Interviewer: What chemical problem does this site pose?

Designer: The target, a tyrosine-type recombinase/integrase from Corynebacterium, presents an arginine-rich helix beside a patch of tryptophan and proline. A binder has to bury nonpolar surface while compensating any charges it takes out of water. The structures and outcomes discussed here are all computed predictions, and none is a laboratory measurement.

Interviewer: The target sequence is: MPDALIADALQAAPNDVRLAIEIMAVCGLRRAECACVHARDVEPVGKGWMLRVKGKGGHVRTVPCPARLARRISSAGAWLFPGDDHGHISPAWLGKRVTRYLPEGWTPHKLRHRFASVAYADGGRDLRAVQAALGHASIATTQIYVSTDDDAVARSVQAAWKIAI

The starting nanobody is: QVQLQESGGGLVQPGGSLRLSCAASGFTISKYDMSWVRQAPGEGREWVSDIDPSDGETYYADSVKGRFTIARDNVKNTLYLLMDSLKSDDTAVYYCARDKKEYAMSWDDFYWGQGTQVTVSS

The predicted pose of the binder on its target:
């Protein structure tokens, strides 16, 4: 899907839905991961920010996070999306809210696919870096708090941060 | 040309109050995420507060919630930080900042003022 359609959805959505769309399209989170974002998951690292993501099977990864998203997440003070699922929004309900503002045929899953495609094509074609950012088959749980300024993951993720109009 | 000028810093005692100002030129502040960021001696920069251009909603770091208030005056093109109940931990240089681009990745992607010193000492 063209980035112009994502930009239209961002303009139309209420602030909380806008944040969810951005997190999935720009940081590559799964819907279930996005529903569980908490203010404590954002940490300053060097001159930027990292978002800690607890994925499937309890595996944890970190992804670079844009400054504005990092500020909105930390300002929540708690769950970014509150609800009745142990204090946060259910993934199913978050998905329904997001899909309401997406064009026909777009879903939260396709926002994550947009991230992967752009991070690969424009981020140096480093498939391992993209796989690490997406949390595919990664066992590097001890790297959650590692500060690095030369990470190939960061280069690939940063390429996806530009939503073209 | 984008320019930011902070003022209103000074020496205050604990429990005191200050109002910081940031005069902006070269852009309209109501169209951008405007931020206050502080840097204590020997530490990294710490985000303090934002005001969102789309709805004017305000955001605060946990360390300042309930004590600090961000505001803007669109006629004067000026950003404010009202600081109450100041503590020694609030001692820092305070910067007014604006993102250079929509998805800034680091502090290098911001326009900065020169900063104003706030010192809270007994």
């Amino acid at each position: 899907m063209p980035d112009a359609l994502i930009a239209d959805a961002l303009q139309a959505a209420p602030n909380d839905v806008r944040l969810a769309i951005e997190i999935m399209a720009v940081c590559g989170l799964r819907r279930a991961e996005c529903a569980c974002v908490h203010a404590r998951d954002v940490e300053p690292v060097g001159k930027g920010w990292m978002l800690r993501v607890k994925g499937k099977g309890g595996h944890v990864r970190t992804v670079p996070c844009p400054a504005r998203l990092a500020r909105r997440i930390s300002s929540a003070g708690a769950w970014l999306f509150p609800g009745d699922d142990h204090g946060h929004i259910s993934p199913a309900w978050l998905g329904k809210r997001v899909t309401r503002y997406l064009p026909e045929g777009w879903t939260p899953h396709k926002l994550r696919h947009r991230f992967a495609s752009v991070a690969y094509a424009d981020g140096g074609r480093d498939l391992r870096a993209v796989q690490a950012a997406l949390g595919h088959a990664s066992i590097a749980t001890t790297q959650i708090y590692v500060s690095t300024d030369d990470d190939a993951v960061a280069r690939s993720v940063q390429a996806a941060w530009k939503i073209a109009i | 040309q984008v320019q930011l000028q902070e003022s209103g810093g000074g020496l205050v005692q604990p429990g005191g109050s200050l109002r910081l100002s940031c005069a902006a030129s070269g852009f309209t502040i109501s169209k951008y995420d405007m931020s206050w960021v502080r840097q204590a001696p020997g530490e990294g920069r710490e985000w303090v507060s934002d005001i969102d251009p789309s709805d004017g909603e305000t955001y605060y770091a946990d360390s300042v919630k309930g004590r600090f208030t961000i505001a803007r005056d669109n006629v004067k093109n000026t950003l404010y930080l009202l600081m109450d109940s100041l503590k020694s931990d609030d001692t820092a240089v305070y910067y007014c900042a604006r993102d250079k681009k929509e998805y800034a990745m680091s502090w290098d992607d911001f326009y900065w003022g020169q900063g104003t010193q706030v010192t809270v000492s007994s």

With each chain numbered sequentially, rather than by an antibody scheme, how do they meet?

Designer: The binder's D33, D50, D52 and D99 form salt bridges with the target's helical arginines, R68, R71 and R72. The binder's CDR3 loop stretches across target K47, W49, P66, A67 and W161. Each variant is compared with the parent, meaning the best design so far.

Interviewer: Round 1 combines Y103T and D108G in CDR3. What happens?

Designer: The pair ranks far worse, so the parent stays. Binder Y103 hydrogen-bonds to target E22 and rests against V26, P66 and W161, while binder D108 forms a salt bridge with target K47. Threonine has less reach and glycine has no charge, but the variant cannot be placed reliably, and either substitution could be responsible.

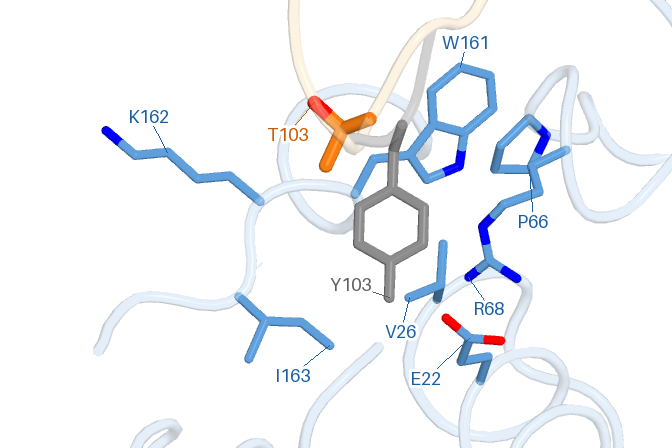
Y103T overlaid on the parent's pose near target E22, P66 and W161, with the old side chain gray, the new one orange and target residues blue. Here and below, any dashes link polar atoms that lie close in one sampled model; a bond that most other predictions lack is treated as absent in the text.

Interviewer: What about round 2, with E57D in CDR2 and M105W in CDR3?

Designer: Predicted affinity is higher, and this becomes the parent. Binder E57 only grazes target N15, whereas the shorter D57 hydrogen-bonds to it, as binder D55 ceases to. W105 keeps methionine's contacts with target Q158 and W161, adds K47, G48, W49, P64 and A154, and hydrogen-bonds to the W49 backbone. The broad ring plausibly fills this surface better, though binder W107 and D108 lose some contact with target K47 and the credit cannot be divided here.

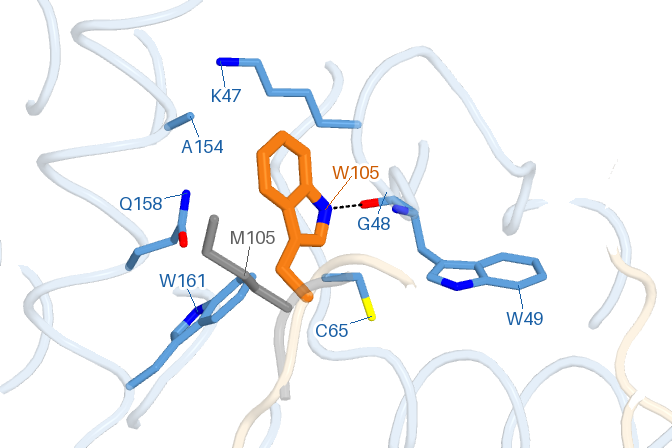
M105W among target K47, W49, Q158 and W161.

Interviewer: Round 3 is Y103H alone. How does it fare?

Designer: It is strongly disfavored by the calculation and is dropped. No dependable binding arrangement emerges. Histidine is aromatic but smaller and more polar than tyrosine, so it may sit poorly against target V26, P66 and W161.

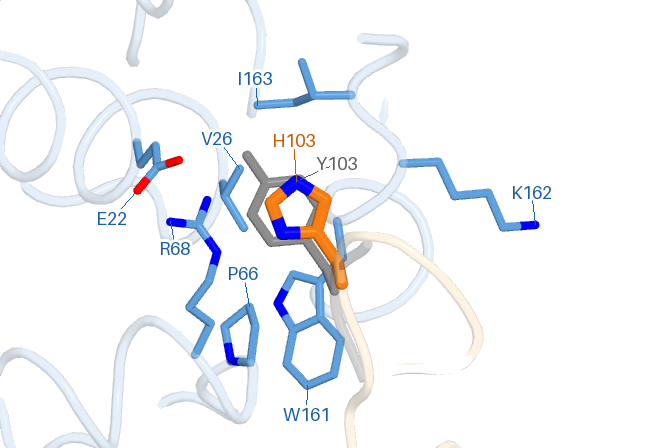
Y103H beside target E22, V26, P66 and W161.

Interviewer: And Y59V with Y103L, in round 4?

Designer: That ranks far worse too, leaving the parent in place. In CDR2, binder Y59 lies against target R72 and S75, a surface valine may be too short to cover. Leucine keeps position 103 nonpolar, but with both changed and no trustworthy structure, its own effect is unknown.

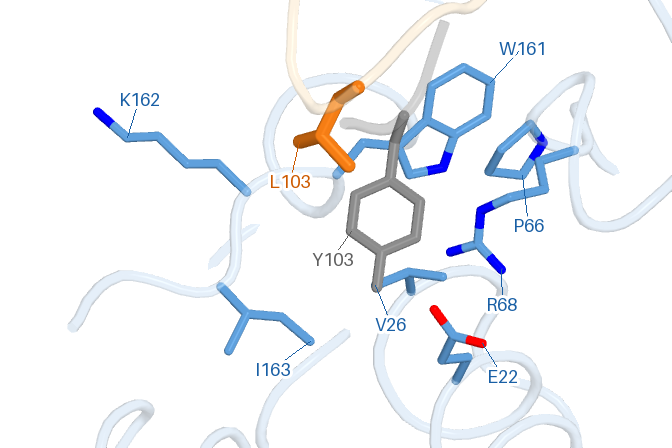
Y103L superimposed on the parent's pose, near target V26, P66 and W161.

Interviewer: Round 5 brings D57H. What is the prediction?

Designer: It is predicted to be tolerated, with no real gain, so D57 stays. Histidine gives up the hydrogen bond to target N15, while binder W107 and D108 recover contacts with target K47. That hydrogen bond appears dispensable, or at least easily offset.

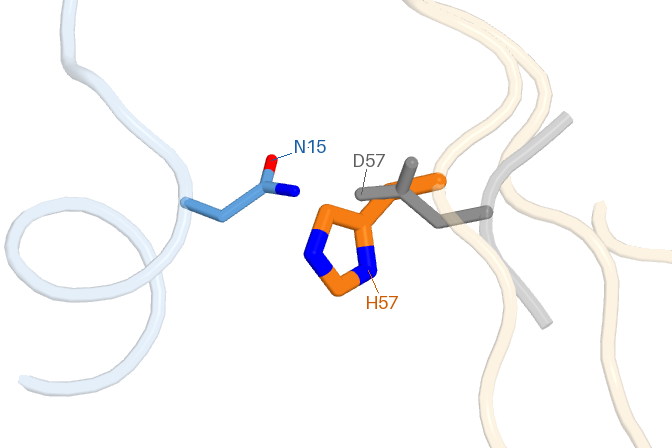
D57H next to target N15.

Interviewer: Round 6 pairs D33Y in CDR1 with A104S in CDR3. Where does it rank?

Designer: About level with the parent, and neither is kept. Binder Y33 rests on target R68 in place of aspartate's salt bridges to R68 and R72. New hydrogen bonds from binder D52 and Y59 to target N15 may compensate. S104 preserves the hydrogen bond to target A67, which runs between backbones and needs no particular side-chain group.

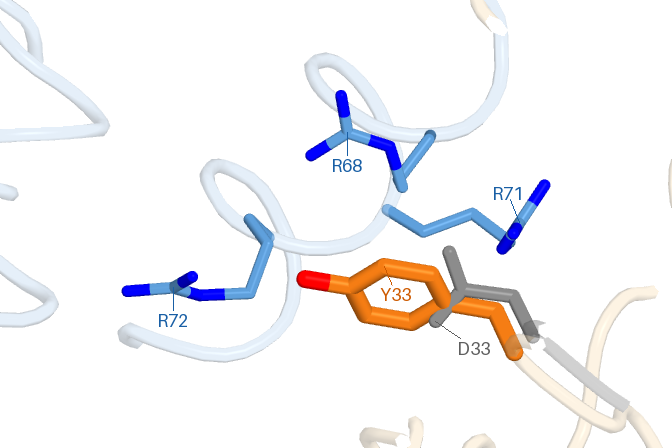
D33Y facing target R68, R71 and R72.

Interviewer: What does D50R, in CDR2, do in round 7?

Designer: It is predicted to be severely damaging and is discarded. Binder D50 forms salt bridges with target R71 and R72. The variant's placement is uncertain, but putting a positive charge there would be expected to turn attraction into repulsion and crowd the arginines.

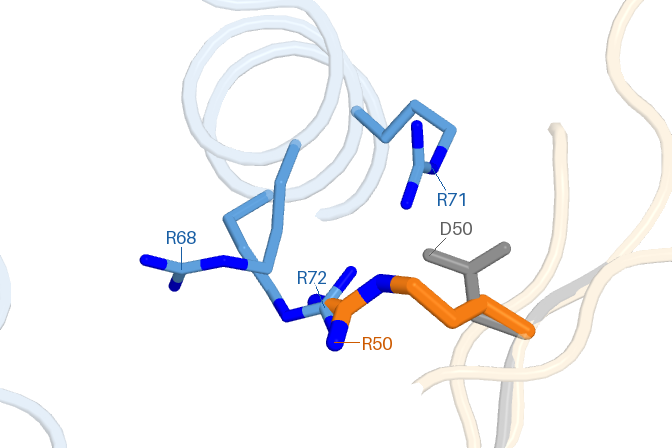
D50R laid onto the parent's pose beside target R68, R71 and R72.

Interviewer: Round 8 is D99E, in CDR3. How does it compare?

Designer: The calculation favors it, making it the new parent. In the previous parent's model, binder D99 only brushes target R68 and R71. Glutamate carries the same charge one methylene farther and forms a salt bridge with R71, so reach is the likely advantage. Binder W107 and D108 also gain contacts with target K47.

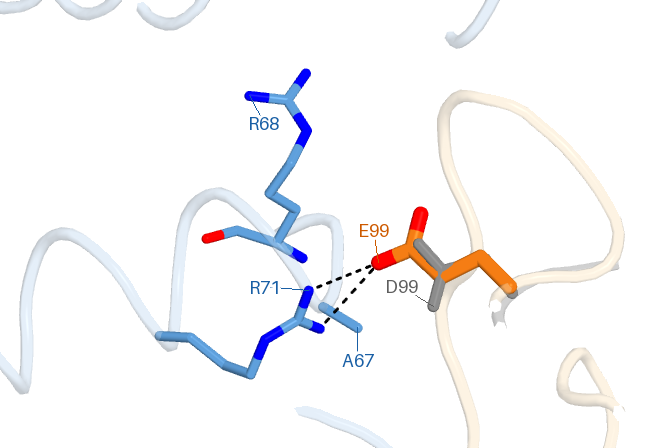
D99E near target A67, R68 and R71.

Interviewer: And round 9, Y59E together with W105N?

Designer: Predicted affinity is far lower, so both are set aside. The binder loses the tyrosine lying on target R72 and the tryptophan covering target P64, Q158 and W161. A small polar asparagine seems a poor replacement on that patch, but there is no reliable complex to inspect, and the effects cannot be separated.

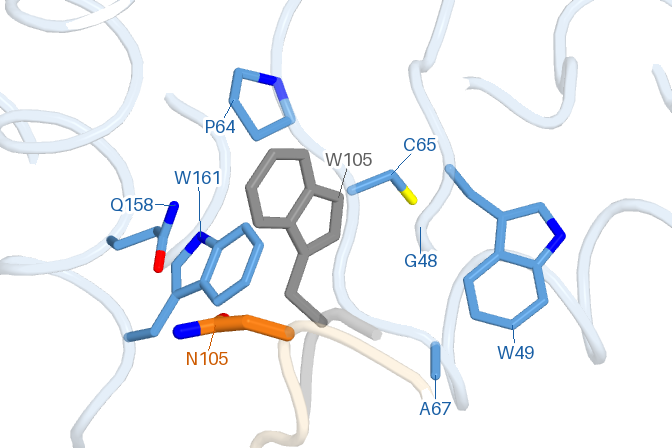
W105N placed on the parent's pose among target W49, P64, Q158 and W161.

Interviewer: Round 10 combines D55S with Y103I. What follows?

Designer: The pair is predicted to be advantageous, and both carry forward. Neither residue at binder position 55, in CDR2, holds a lasting target contact. I103 keeps only target W161, giving up the E22 hydrogen bond and packing against E22, V26, P66 and I163. Meanwhile binder D33 shifts a salt bridge from target R68 to R71. These contacts alone do not explain the gain.

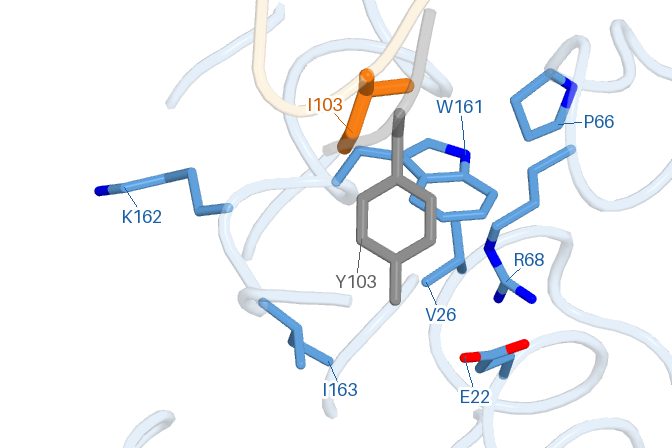
Y103I with target E22, V26, P66, W161 and I163.

Interviewer: How do W105V and W107Y perform in round 11?

Designer: They rank far worse, and the parent keeps both tryptophans. Binder W105 spans target P64, C65, P66, V157, Q158 and W161, while binder W107 lies against target K47 and W49. Shrinking both probably leaves much of that surface uncovered, although the variant settles into no convincing position.

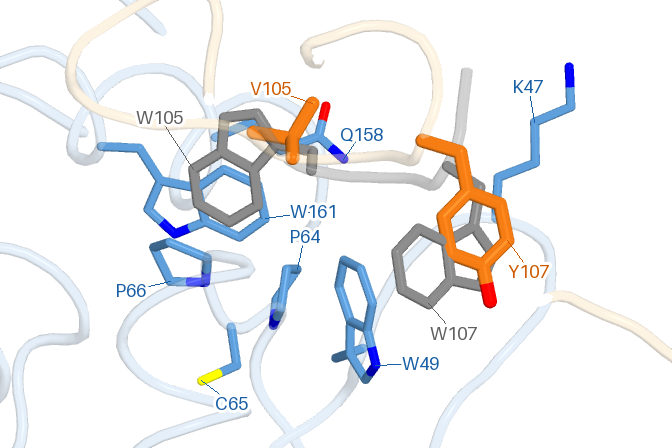
W105V and W107Y near target K47, W49, P64 and W161.

Interviewer: Round 12 puts D33Y with I103F. What is the result?

Designer: The combination is disfavored by the calculation and is not kept. Binder F103 reaches beyond target W161 to E22, V26, P66, L69 and I163. Binder Y33 trades salt bridges with target R71 and R72 for packing on R68 and a hydrogen bond to R18. Binder W47, D50 and K65 also lose contacts along the arginine-rich helix, which may outweigh the added packing.

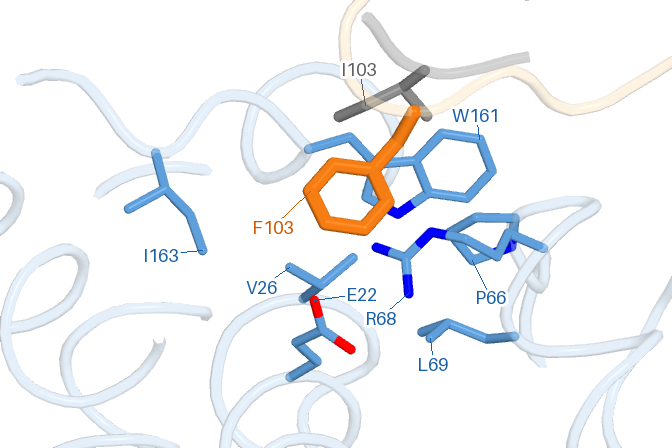
I103F among target E22, V26, P66, L69 and W161.

Interviewer: What of D52T with I103Y, in round 13?

Designer: Predicted affinity is essentially unchanged, and the parent stands. At binder position 52, in CDR2, either residue only skims target R72, so little is at stake directly. Y103 regains its hydrogen bond to target E22 and its broader packing, while binder W105 loses touch with target C65 and P66.

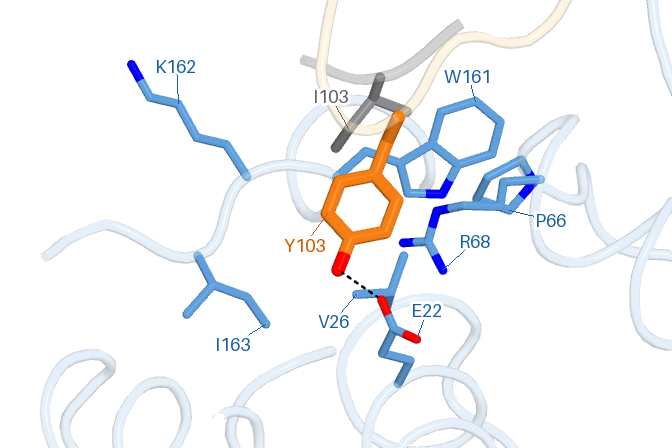
I103Y beside target E22, V26, P66 and W161.

Interviewer: Round 14 takes I103Y by itself. How does that rank?

Designer: It ranks worse, so isoleucine stays. Tyrosine again bonds to target E22, and binder W105 again loses target C65 and P66, while binder W107 stops packing against target K47. A compact isoleucine may therefore leave its neighbors room to settle. The contacts do not clearly show why the cost disappears alongside D52T.

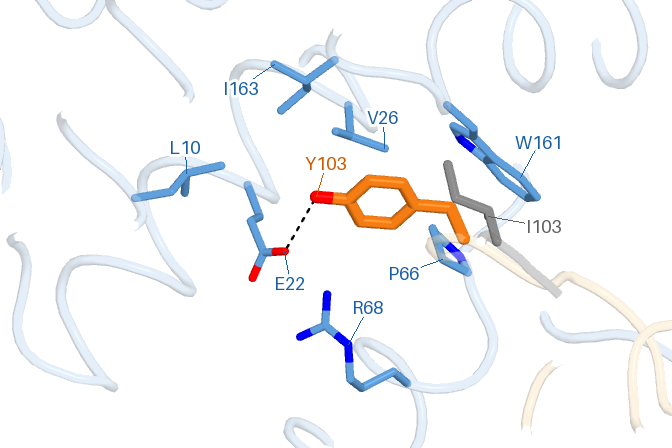
I103Y with target L10, E22, P66 and W161.

Interviewer: Round 15 joins D52T to W105M. What comes of it?

Designer: The pair is predicted to be tolerated, ranking about level, and is not adopted. Binder M105 retains target P64, P66 and Q158 but loses C65, V157 and W161. T52 remains marginal, binder Y60 gains a backbone hydrogen bond to target S75, and binder D33 loses its bridge to target R71.

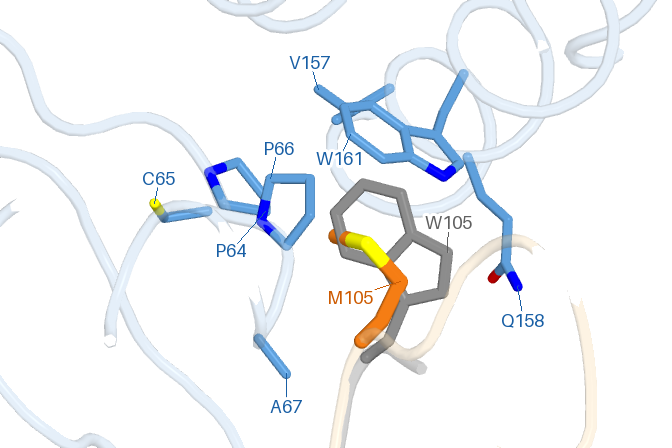
W105M near target P64, P66, Q158 and W161.

Interviewer: And W105M alone, in round 16?

Designer: Predicted affinity is lower, and tryptophan remains. Here methionine keeps the same target partners except W161, suggesting that contact between the two tryptophans matters. As with I103Y, the version with D52T fares better, for no reason evident at position 52.

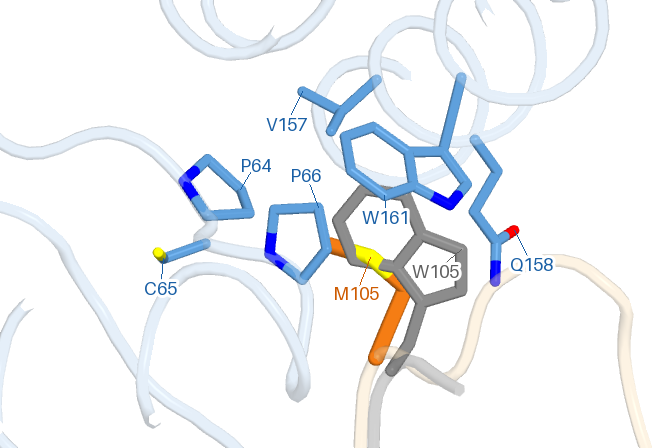
W105M among target P64, C65, P66, V157, Q158 and W161.

Interviewer: Round 17 is S106W, in CDR3. What does it do?

Designer: It is heavily disfavored by the calculation, so serine stays. Binder S106 touches target K47, and tryptophan extends that to P44, G48 and W49. The added contacts do not account for the result, though the bulk might strain the loop between binder W105 and W107.

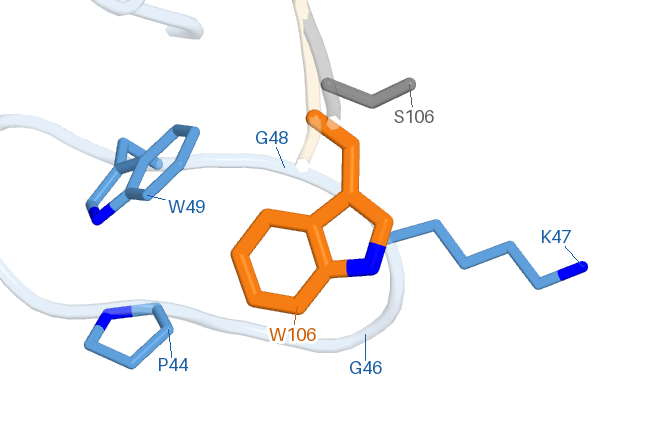
S106W beside target P44, K47, G48 and W49.

Interviewer: Which design ranks best overall?

Designer: The one from round 10, carrying D55S, E57D, D99E, Y103I and M105W. It ranks far better than the start, with moderate confidence in its predicted interface. Its sequence is: QVQLQESGGGLVQPGGSLRLSCAASGFTISKYDMSWVRQAPGEGREWVSDIDPSSGDTYYADSVKGRFTIARDNVKNTLYLLMDSLKSDDTAVYYCAREKKEIAWSWDDFYWGQGTQVTVSS

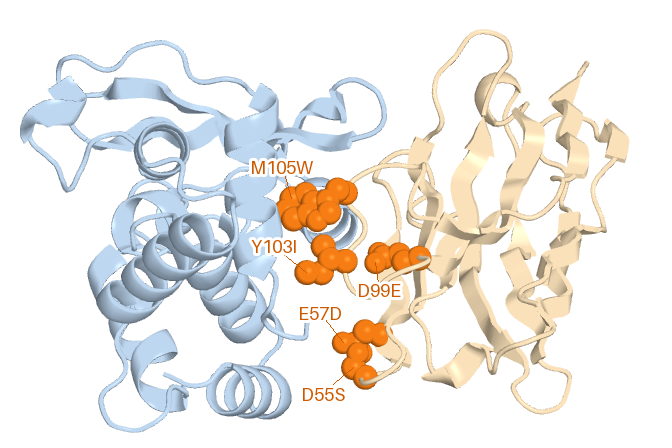
The whole final complex, with the target pale blue, the binder pale orange and side chains that differ from the start as orange spheres.

Interviewer: So what does this target want from a binder?

Designer: The predictions favor acids facing target R71 and R72, especially binder D50 and a glutamate at 99 long enough to reach. Binder D33, W47 and Y59 also meet that helix, though their separate contributions are untested. On the nonpolar patch around target W161, the predictions favor a broad tryptophan at binder position 105 beside a compact isoleucine at 103. A small serine suits 106, next to the W107 and D108 that engage target K47. Binder positions 52, 57 and 104 appear more permissive.

The calculations argue against arginine at 50, histidine at 103, smaller residues at 105 and bulk at 106. They also caution against judging a side chain by how much it touches, since it can gain contacts of its own while its neighbors lose theirs.